# A Minibinder on the C-terminal Surface of a Spirochaetaceae Thioredoxin

The surface covered by the binder comprised the C-terminal helix of a Spirochaetaceae thiol reductase thioredoxin and a neighbouring loop and strands, where charged and hydrophobic side chains lay close together. The binder had 63 residues and three helices. All structures and effects on binding came from computation and are plausible estimates, not measurements.

Target sequence: MISLKNLEEAERLISENPMALLYLSRPDCGVCTAIRPKVEGLLKEYPRIRAGYVDLDQIPEAAGRFSVYTIPAILVYAEGKETVREARYISLDDLETRIARPYRFLFS

Starting binder: SLRPAREIVARGGPLSRADRDQVFRAVRALARRDAAAEGRSSITEAVAEDYFRDFVETFPPPQ

The predicted pose of the binder on its target:
Amino acid sequence: MISLKNLEEAERLISENPMALLYLSRPDCGVCTAIRPKVEGLLKEYPRIRAGYVDLDQIPEAAGRFSVYTIPAILVYAEGKETVREARYISLDDLETRIARPYRFLFS
Amino acid sequence: SLRPAREIVARGGPLSRADRDQVFRAVRALARRDAAAEGRSSITEAVAEDYFRDFVETFPPPQ
């Protein structure tokens, strides 16, 4: 998962890849720290998803741009279109269910 | 590959009968492969329709 430096890099990740994932977090979020390795473990099964980490302390404008009001948050895009939005109480099983079919459509 | 079906949907507008049938054949084949990987021998028409709907909704129309 690559750490994004600014909002423009997040927008390029979405627009330049068939499938992209944003993980929005803050360094002082204990739940975010606990969930991150589980998300990275899931992404190993979906290697064609380009994943970026958004630190909301570093990029505070991302909260407004992506309408993210609670963390951790996960947004998934397929061909530039948001197809998944999970926040606060993230279920990895539900996340996998929602990404699997678009992934199969794009990369099968 | 689903690329030909993706290209059809990406053109936008109403799908001709031939285009719809081509897209449906591609997504049904994928749905059957997914079912087989999960140990199922067949799929229902509802599952095939679900794949088709999700496929069309996944790819935005052209600008």
């Amino acid at each position: 998962m690559i750490s994004l430096k600014n909002l423009e890099e997040a927008e390029r990740l979405i627009s330049e890849n068939p499938m992209a994932l944003l993980y929005l977090s803050r360094p002082d979020c204990g739940v975010c720290t606990a969930i991150r390795p589980k998300v990275e473990g899931l992404l190993k099964e979906y290697p064609r998803i380009r994943a970026g980490y958004v630190d909301l302390d570093q990029i505070p404008e991302a909260a407004g741009r992506f309408s993210v009001y609670t963390i951790p948050a996960i947004l998934v895009y397929a061909e530039g279109k948001e197809t998944v939005r999970e926040a606060r109480y993230i279920s990895l099983d539900d996340l996998e269910t929602r990404i699997a079919r678009p992934y199969r459509f794009l990369f099968s | 590959s689903l690329r030909p079906a993706r290209e059809i949907v990406a053109r936008g507008g109403p799908l001709s009968r031939a285009d719809r049938d081509q897209v449906f054949r591609a997504v049904r084949a994928l749905a059957r492969r997914d079912a087989a990987a999960e140990g199922r021998s067949s799929i229902t028409e509802a599952v095939a329709e679900d794949y088709f709907r999700d496929f069309v909704e996944t790819f935005p129309p052209p600008q």

In the starting model, binder residues L2, L30, Y51, D54, F55 and F59 surrounded target F105. The binder's D50 and D54 formed salt bridges with target R101, and its D34 with target R104. Each new design was made from, and compared with, the best design so far.

## Helix contacts and their surroundings

The first mutation, R6I, replaced a helix 1 arginine that hydrogen-bonded to the backbone of target L106. With it, binding was predicted to improve greatly, and R6I was carried forward. I6 packed against target E79 and L106, probably suiting their nonpolar carbons better than a long, charged side chain had. Elsewhere, binder R3 gained a salt bridge with E79, binder P60 gained a backbone hydrogen bond to target K81, and binder Y51 lost contact with F105.

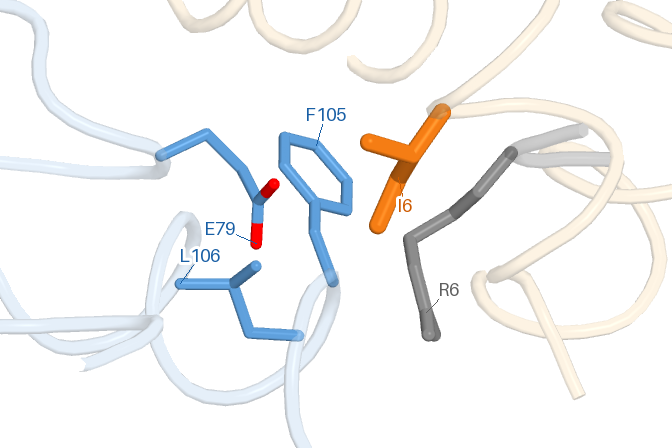
R6I beside target E79, F105 and L106, with the old side chain gray, the new one orange and target residues blue. Here and below, any dashes link polar atoms that lie close in one sampled model; only those that persist from model to model count as bonds in the text.

In L30M+D50G+Y51L+P62L, L30 had rested on target R104 and F105, D50 and Y51 had engaged R101, and P62 had grazed K81. The changes presumably made the binder far inferior to the best design so far. No reliable binding arrangement emerged. Glycine removed a salt-bridging acid and may have loosened helix 3, although its share could not be isolated.

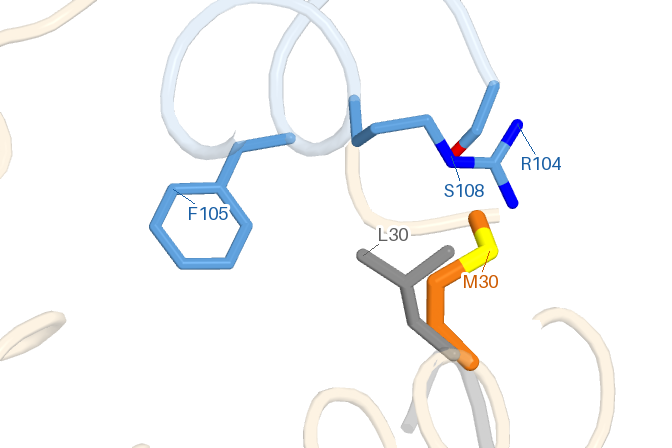
L30M, overlaid on the earlier pose, with target R104, F105 and S108.

V9M+A46E altered positions in helices 1 and 3 that had no steady contact with the target. The pair was likely an improvement and was retained. Neither new residue made steady contact either, while binder I6 lost its packing on L106 and binder P60 its hydrogen bond to K81. The contacts did not explain the gain.

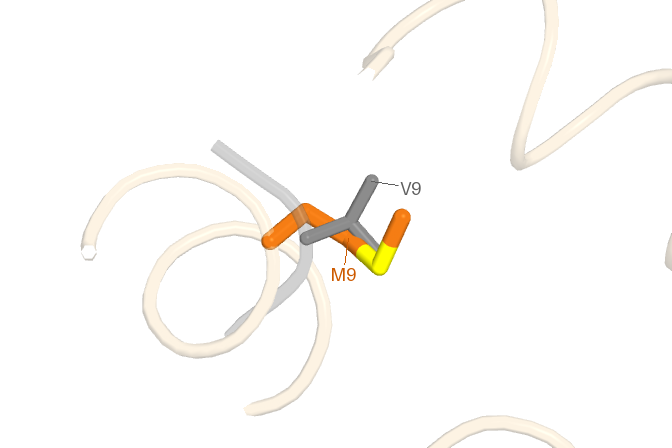
V9M, with no target residue near enough to be drawn.

## The binder's N-terminus and the target helix

S1T+L2I+R33T+D34Q changed S1, which brushed target S108, L2, which lay on F105, and R33 and D34, both near R104. The modelled interaction was much weaker than that of the best design so far. The binder's placement became uncertain. Losing the D34 salt bridge may have outweighed any relief from removing the like charge of R33.

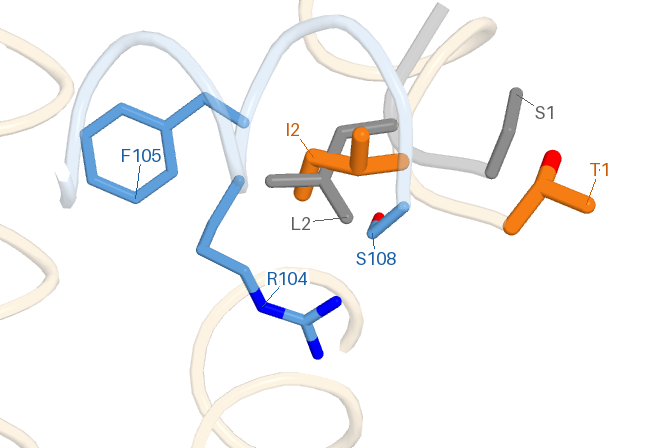
L2I and S1T, overlaid on the earlier pose, with target R104, F105 and S108.

L2K+D34Y+Y51P+P60A replaced residues touching target F105, R104, R101 and K81, respectively. This binder was expected to attach far less firmly, and no dependable complex was obtained. Possible causes included a charge placed against the F105 ring, a lost salt bridge and a helix-breaking proline in helix 3.

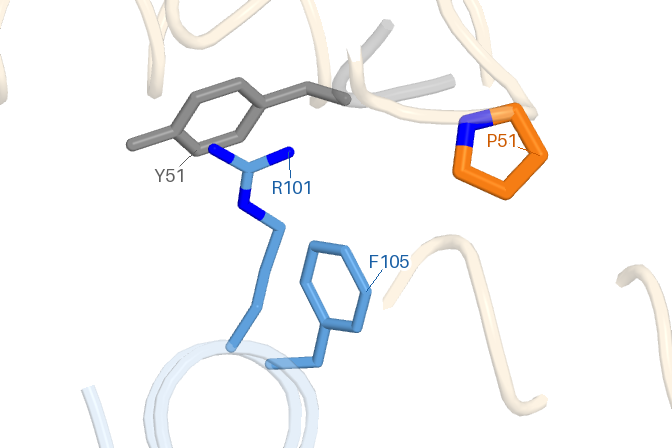
Y51P, overlaid on the earlier pose, with target R101 and F105.

L2V+D54R combined a smaller side chain at a contact with target F105 and a charge reversal at D54, which had packed on R101 and F105 and formed a salt bridge with R101. Binding was predicted to weaken sharply, with no well-defined pose. An arginine facing R101 would plausibly repel it, though the shorter valine may also have contributed.

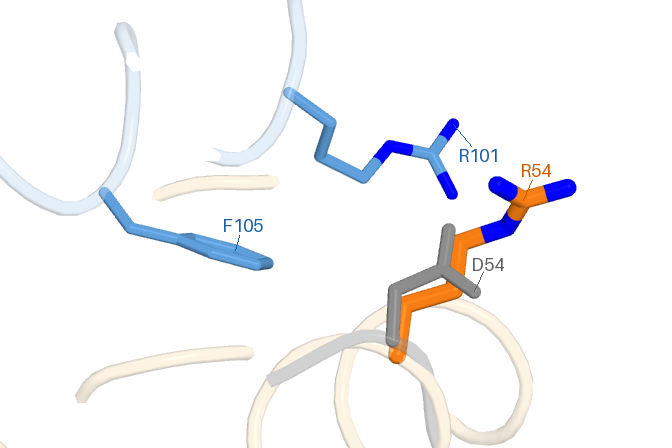
D54R, overlaid on the earlier pose, with target R101 and F105.

## Around the target loop

I6T was introduced alone, at the isoleucine that packed against target E79. For binding, it presumably left the design well below the best design so far. T6 made only glancing contact with E79. Threonine is also β-branched but is smaller and polar, so the result suggested that the nonpolar bulk of isoleucine mattered.

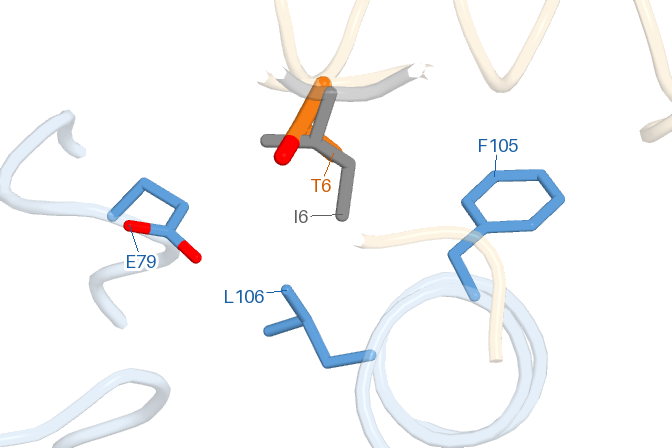
I6T with target E79, F105 and L106.

R3K+I6F+D34E+Y51H modified the salt bridge and packing at target E79, the salt bridge to R104 and the packing on R101. The combination was likely a major setback, and the binder could not be placed with confidence. Because positions 3 and 34 kept their charges, altered size or shape seemed the likelier cause, but no one mutation could be blamed.

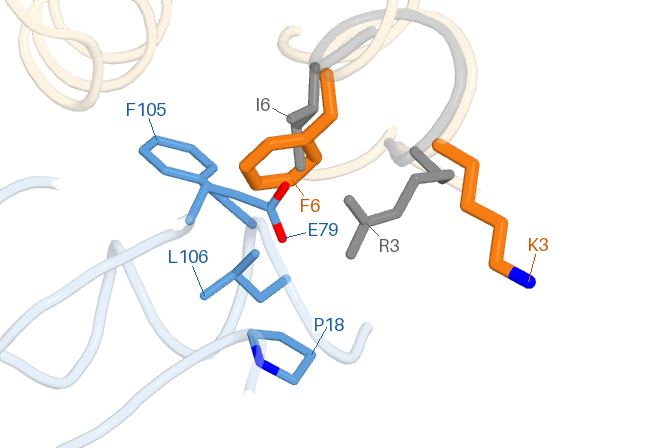
I6F and R3K, overlaid on the earlier pose, with target P18, E79, F105 and L106.

In I6Y+D34G+Y51L+D54Y, I6 had contacted target E79, D34 had paired with R104, Y51 had lain on R101, and D54 had met both R101 and F105. The computed interaction fell far short of that of the best design so far. The docking was unresolved, perhaps because acids facing both target arginines had been removed together.

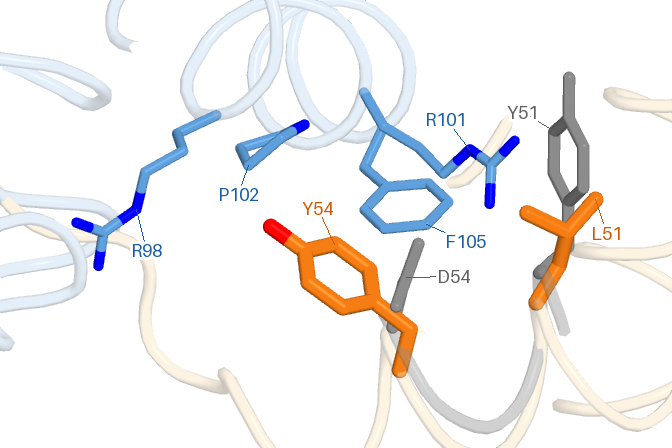
D54Y and Y51L, overlaid on the earlier pose, with target R98, R101, P102 and F105.

## The end of helix 3 and the following loop

R3T+I6L+R33Y+F59N replaced R3 and I6 at target E79, R33 near R104, and F59, whose ring touched E79, F105 and L106. The resulting binder was predicted to hold on much less firmly and had no trustworthy pose. Small, polar asparagine was probably a poor substitute for the ring, and threonine could not keep the R3 salt bridge.

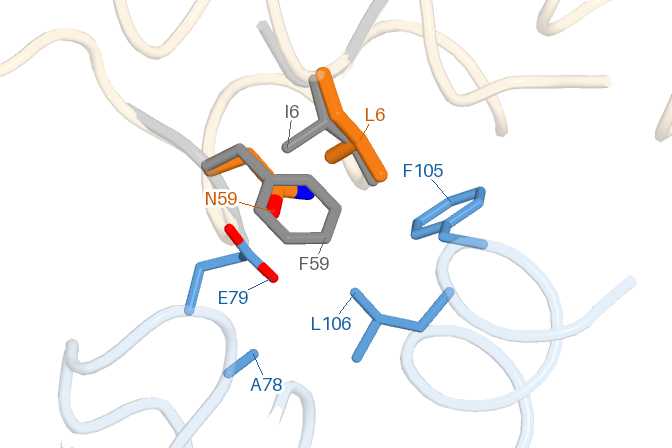
F59N and I6L, overlaid on the earlier pose, with target A78, E79, F105 and L106.

S1Q+D50Y+T58L+P60D affected a light contact with target S108, a salt bridge to R101, and packing on P102 and K81, respectively. With these mutations, predicted binding dropped steeply, and the arrangement of the complex was uncertain. Removing the acid or freeing the loop from the constraint of proline could each have been responsible.

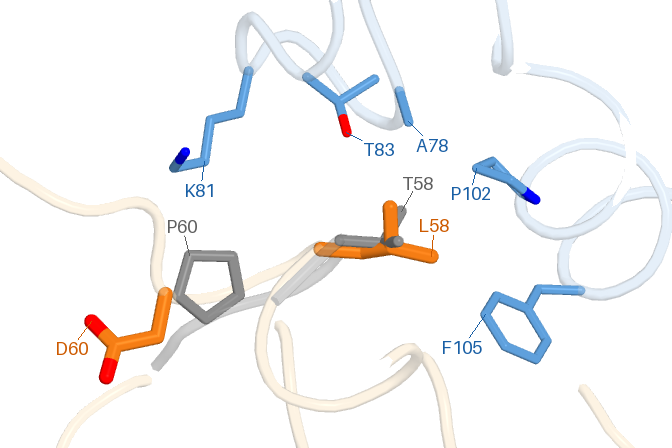
T58L and P60D, overlaid on the earlier pose, with target A78, K81, T83, P102 and F105.

D34N+F59I changed the acid paired with target R104 and the ring lying against E79, F105 and L106. The pair presumably made a much poorer binder than the best design so far. No convincing pose was found. Asparagine kept the shape of aspartate without its charge, and isoleucine stayed hydrophobic without the broad aromatic face, so either missing property may have mattered.

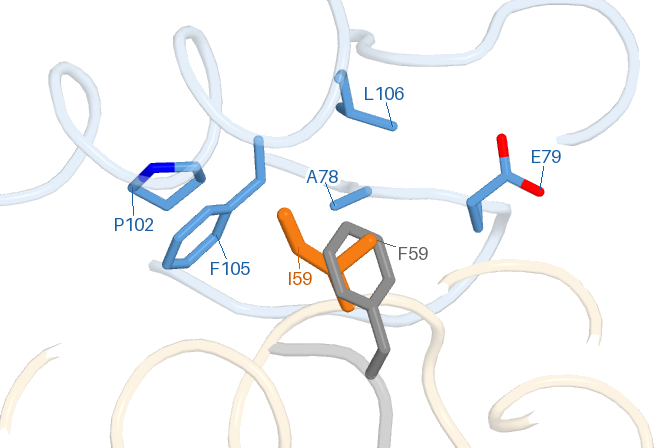
F59I, overlaid on the earlier pose, with target A78, E79, P102, F105 and L106.

## Packing on F105 and the flanking arginines

S1L+L2F+L30E+F55W altered S1, at the edge of target S108, and L2, L30 and F55, which all packed on F105, with L30 also touching R104. This was likely a large step backward, and the model gave no secure placement. Larger rings may have crowded F105, while glutamate brought a charge into its nonpolar surroundings.

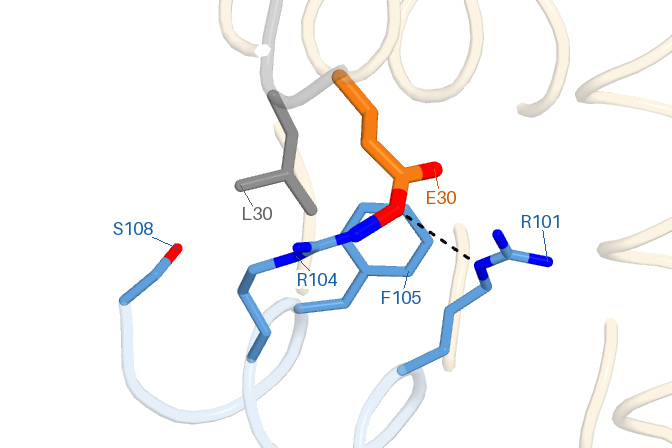
L30E with target R101, R104, F105 and S108.

L2T+I6L+Y51F+F55L replaced L2 and F55 on target F105, I6 on E79 and Y51 on R101. The interaction was computed to be far weaker than that of the best design so far, without a reliable pose. Most of these exchanges were chemically mild, which suggested that the fit depended on shape as well as hydrophobicity.

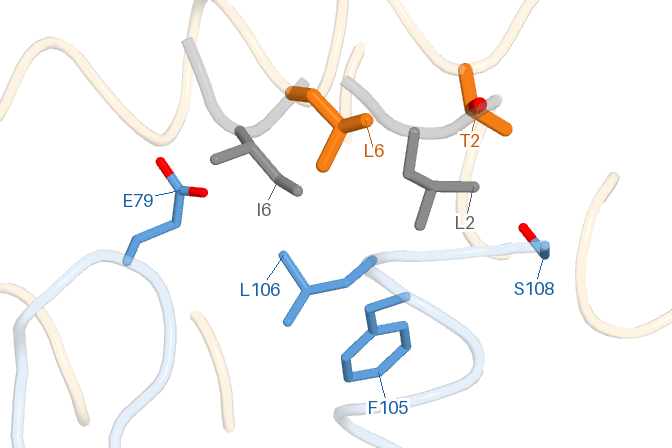
I6L and L2T, overlaid on the earlier pose, with target E79, F105, L106 and S108.

Y51D alone put an acid in place of the tyrosine that packed on target R101. The binder was expected to attach much less firmly, and its position was no longer well defined. An opposite charge apparently could not replace the ring, which may have supported both the arginine and the binder's own fold.

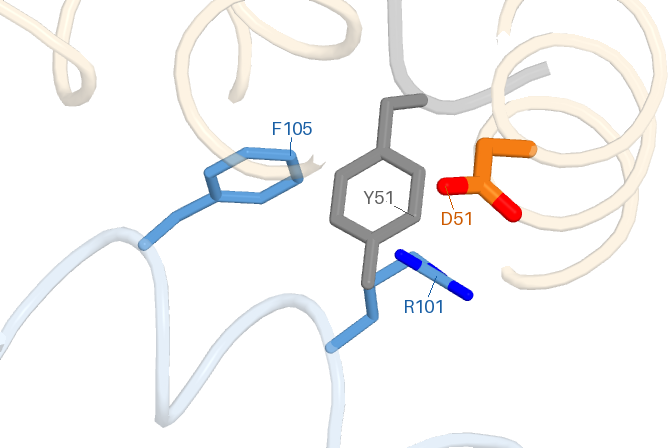
Y51D with target R101 and F105.

In A10K+A29E+L30F+D34E, neither alanine had steadily touched the target, whereas L30 had packed on R104 and F105 and D34 had formed a salt bridge with R104. Binding was predicted to improve, and the mutations were kept. K10 packed on target E79 and formed a salt bridge with it, although binder E7 now lay near that like charge. F30 extended the packing to target S108, E34 both paired with and packed on R104, and E29 made no steady contact. Longer, chemically matched side chains probably covered more surface, but their individual contributions were not separated.

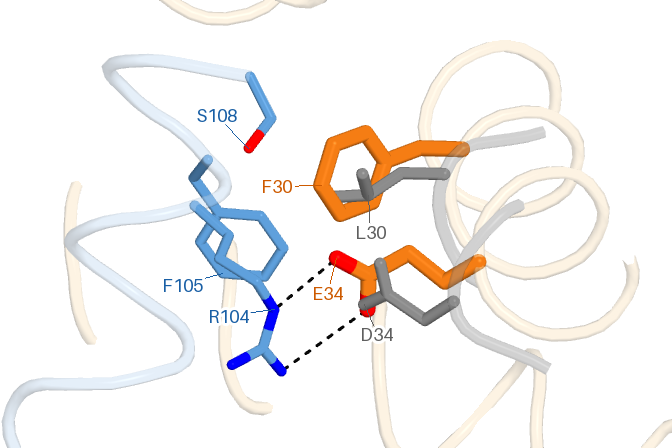
L30F and D34E with target R104, F105 and S108.

## What the surface asks of a binder

The best design overall carried R6I+V9M+A10K+A29E+L30F+D34E+A46E. It had a confidently modelled interface and was predicted to bind far better than the starting design.

Final binder: SLRPAIEIMKRGGPLSRADRDQVFRAVREFARREAAAEGRSSITEEVAEDYFRDFVETFPPPQ

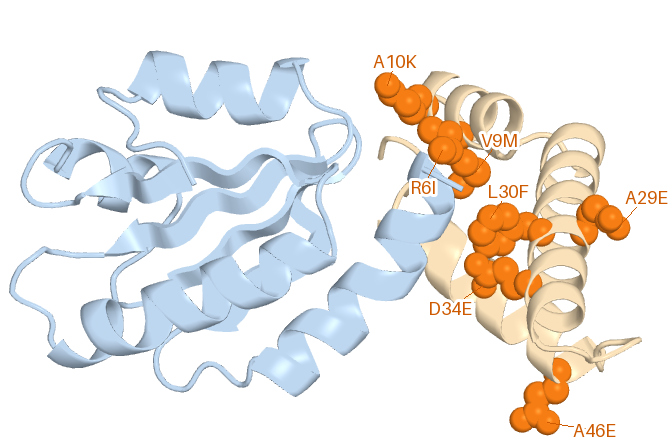
The final complex, with the target pale blue, the binder pale orange and side chains that differ from the start as orange spheres.

The predictions favored a hydrophobic enclosure for target F105, supplied by binder L2, F30, F55 and F59, with F59 also reaching L106 and T58 resting on P102. Around it, they favored complementary charges: binder D50 and D54 for target R101, E34 for R104, and R3 and K10 for E79.

The clearest evidence, from single mutations, supported isoleucine over arginine or threonine at binder position 6, and tyrosine over aspartate at position 51. The other preferences were less certain because they rested on modelled contacts and combined mutations. Within that limit, the predictions argued against removing or reversing the acids facing the target arginines, adding charge to the hydrophobic cluster around F105, giving up the rings at positions 55 and 59, and placing glycine or proline within helix 3.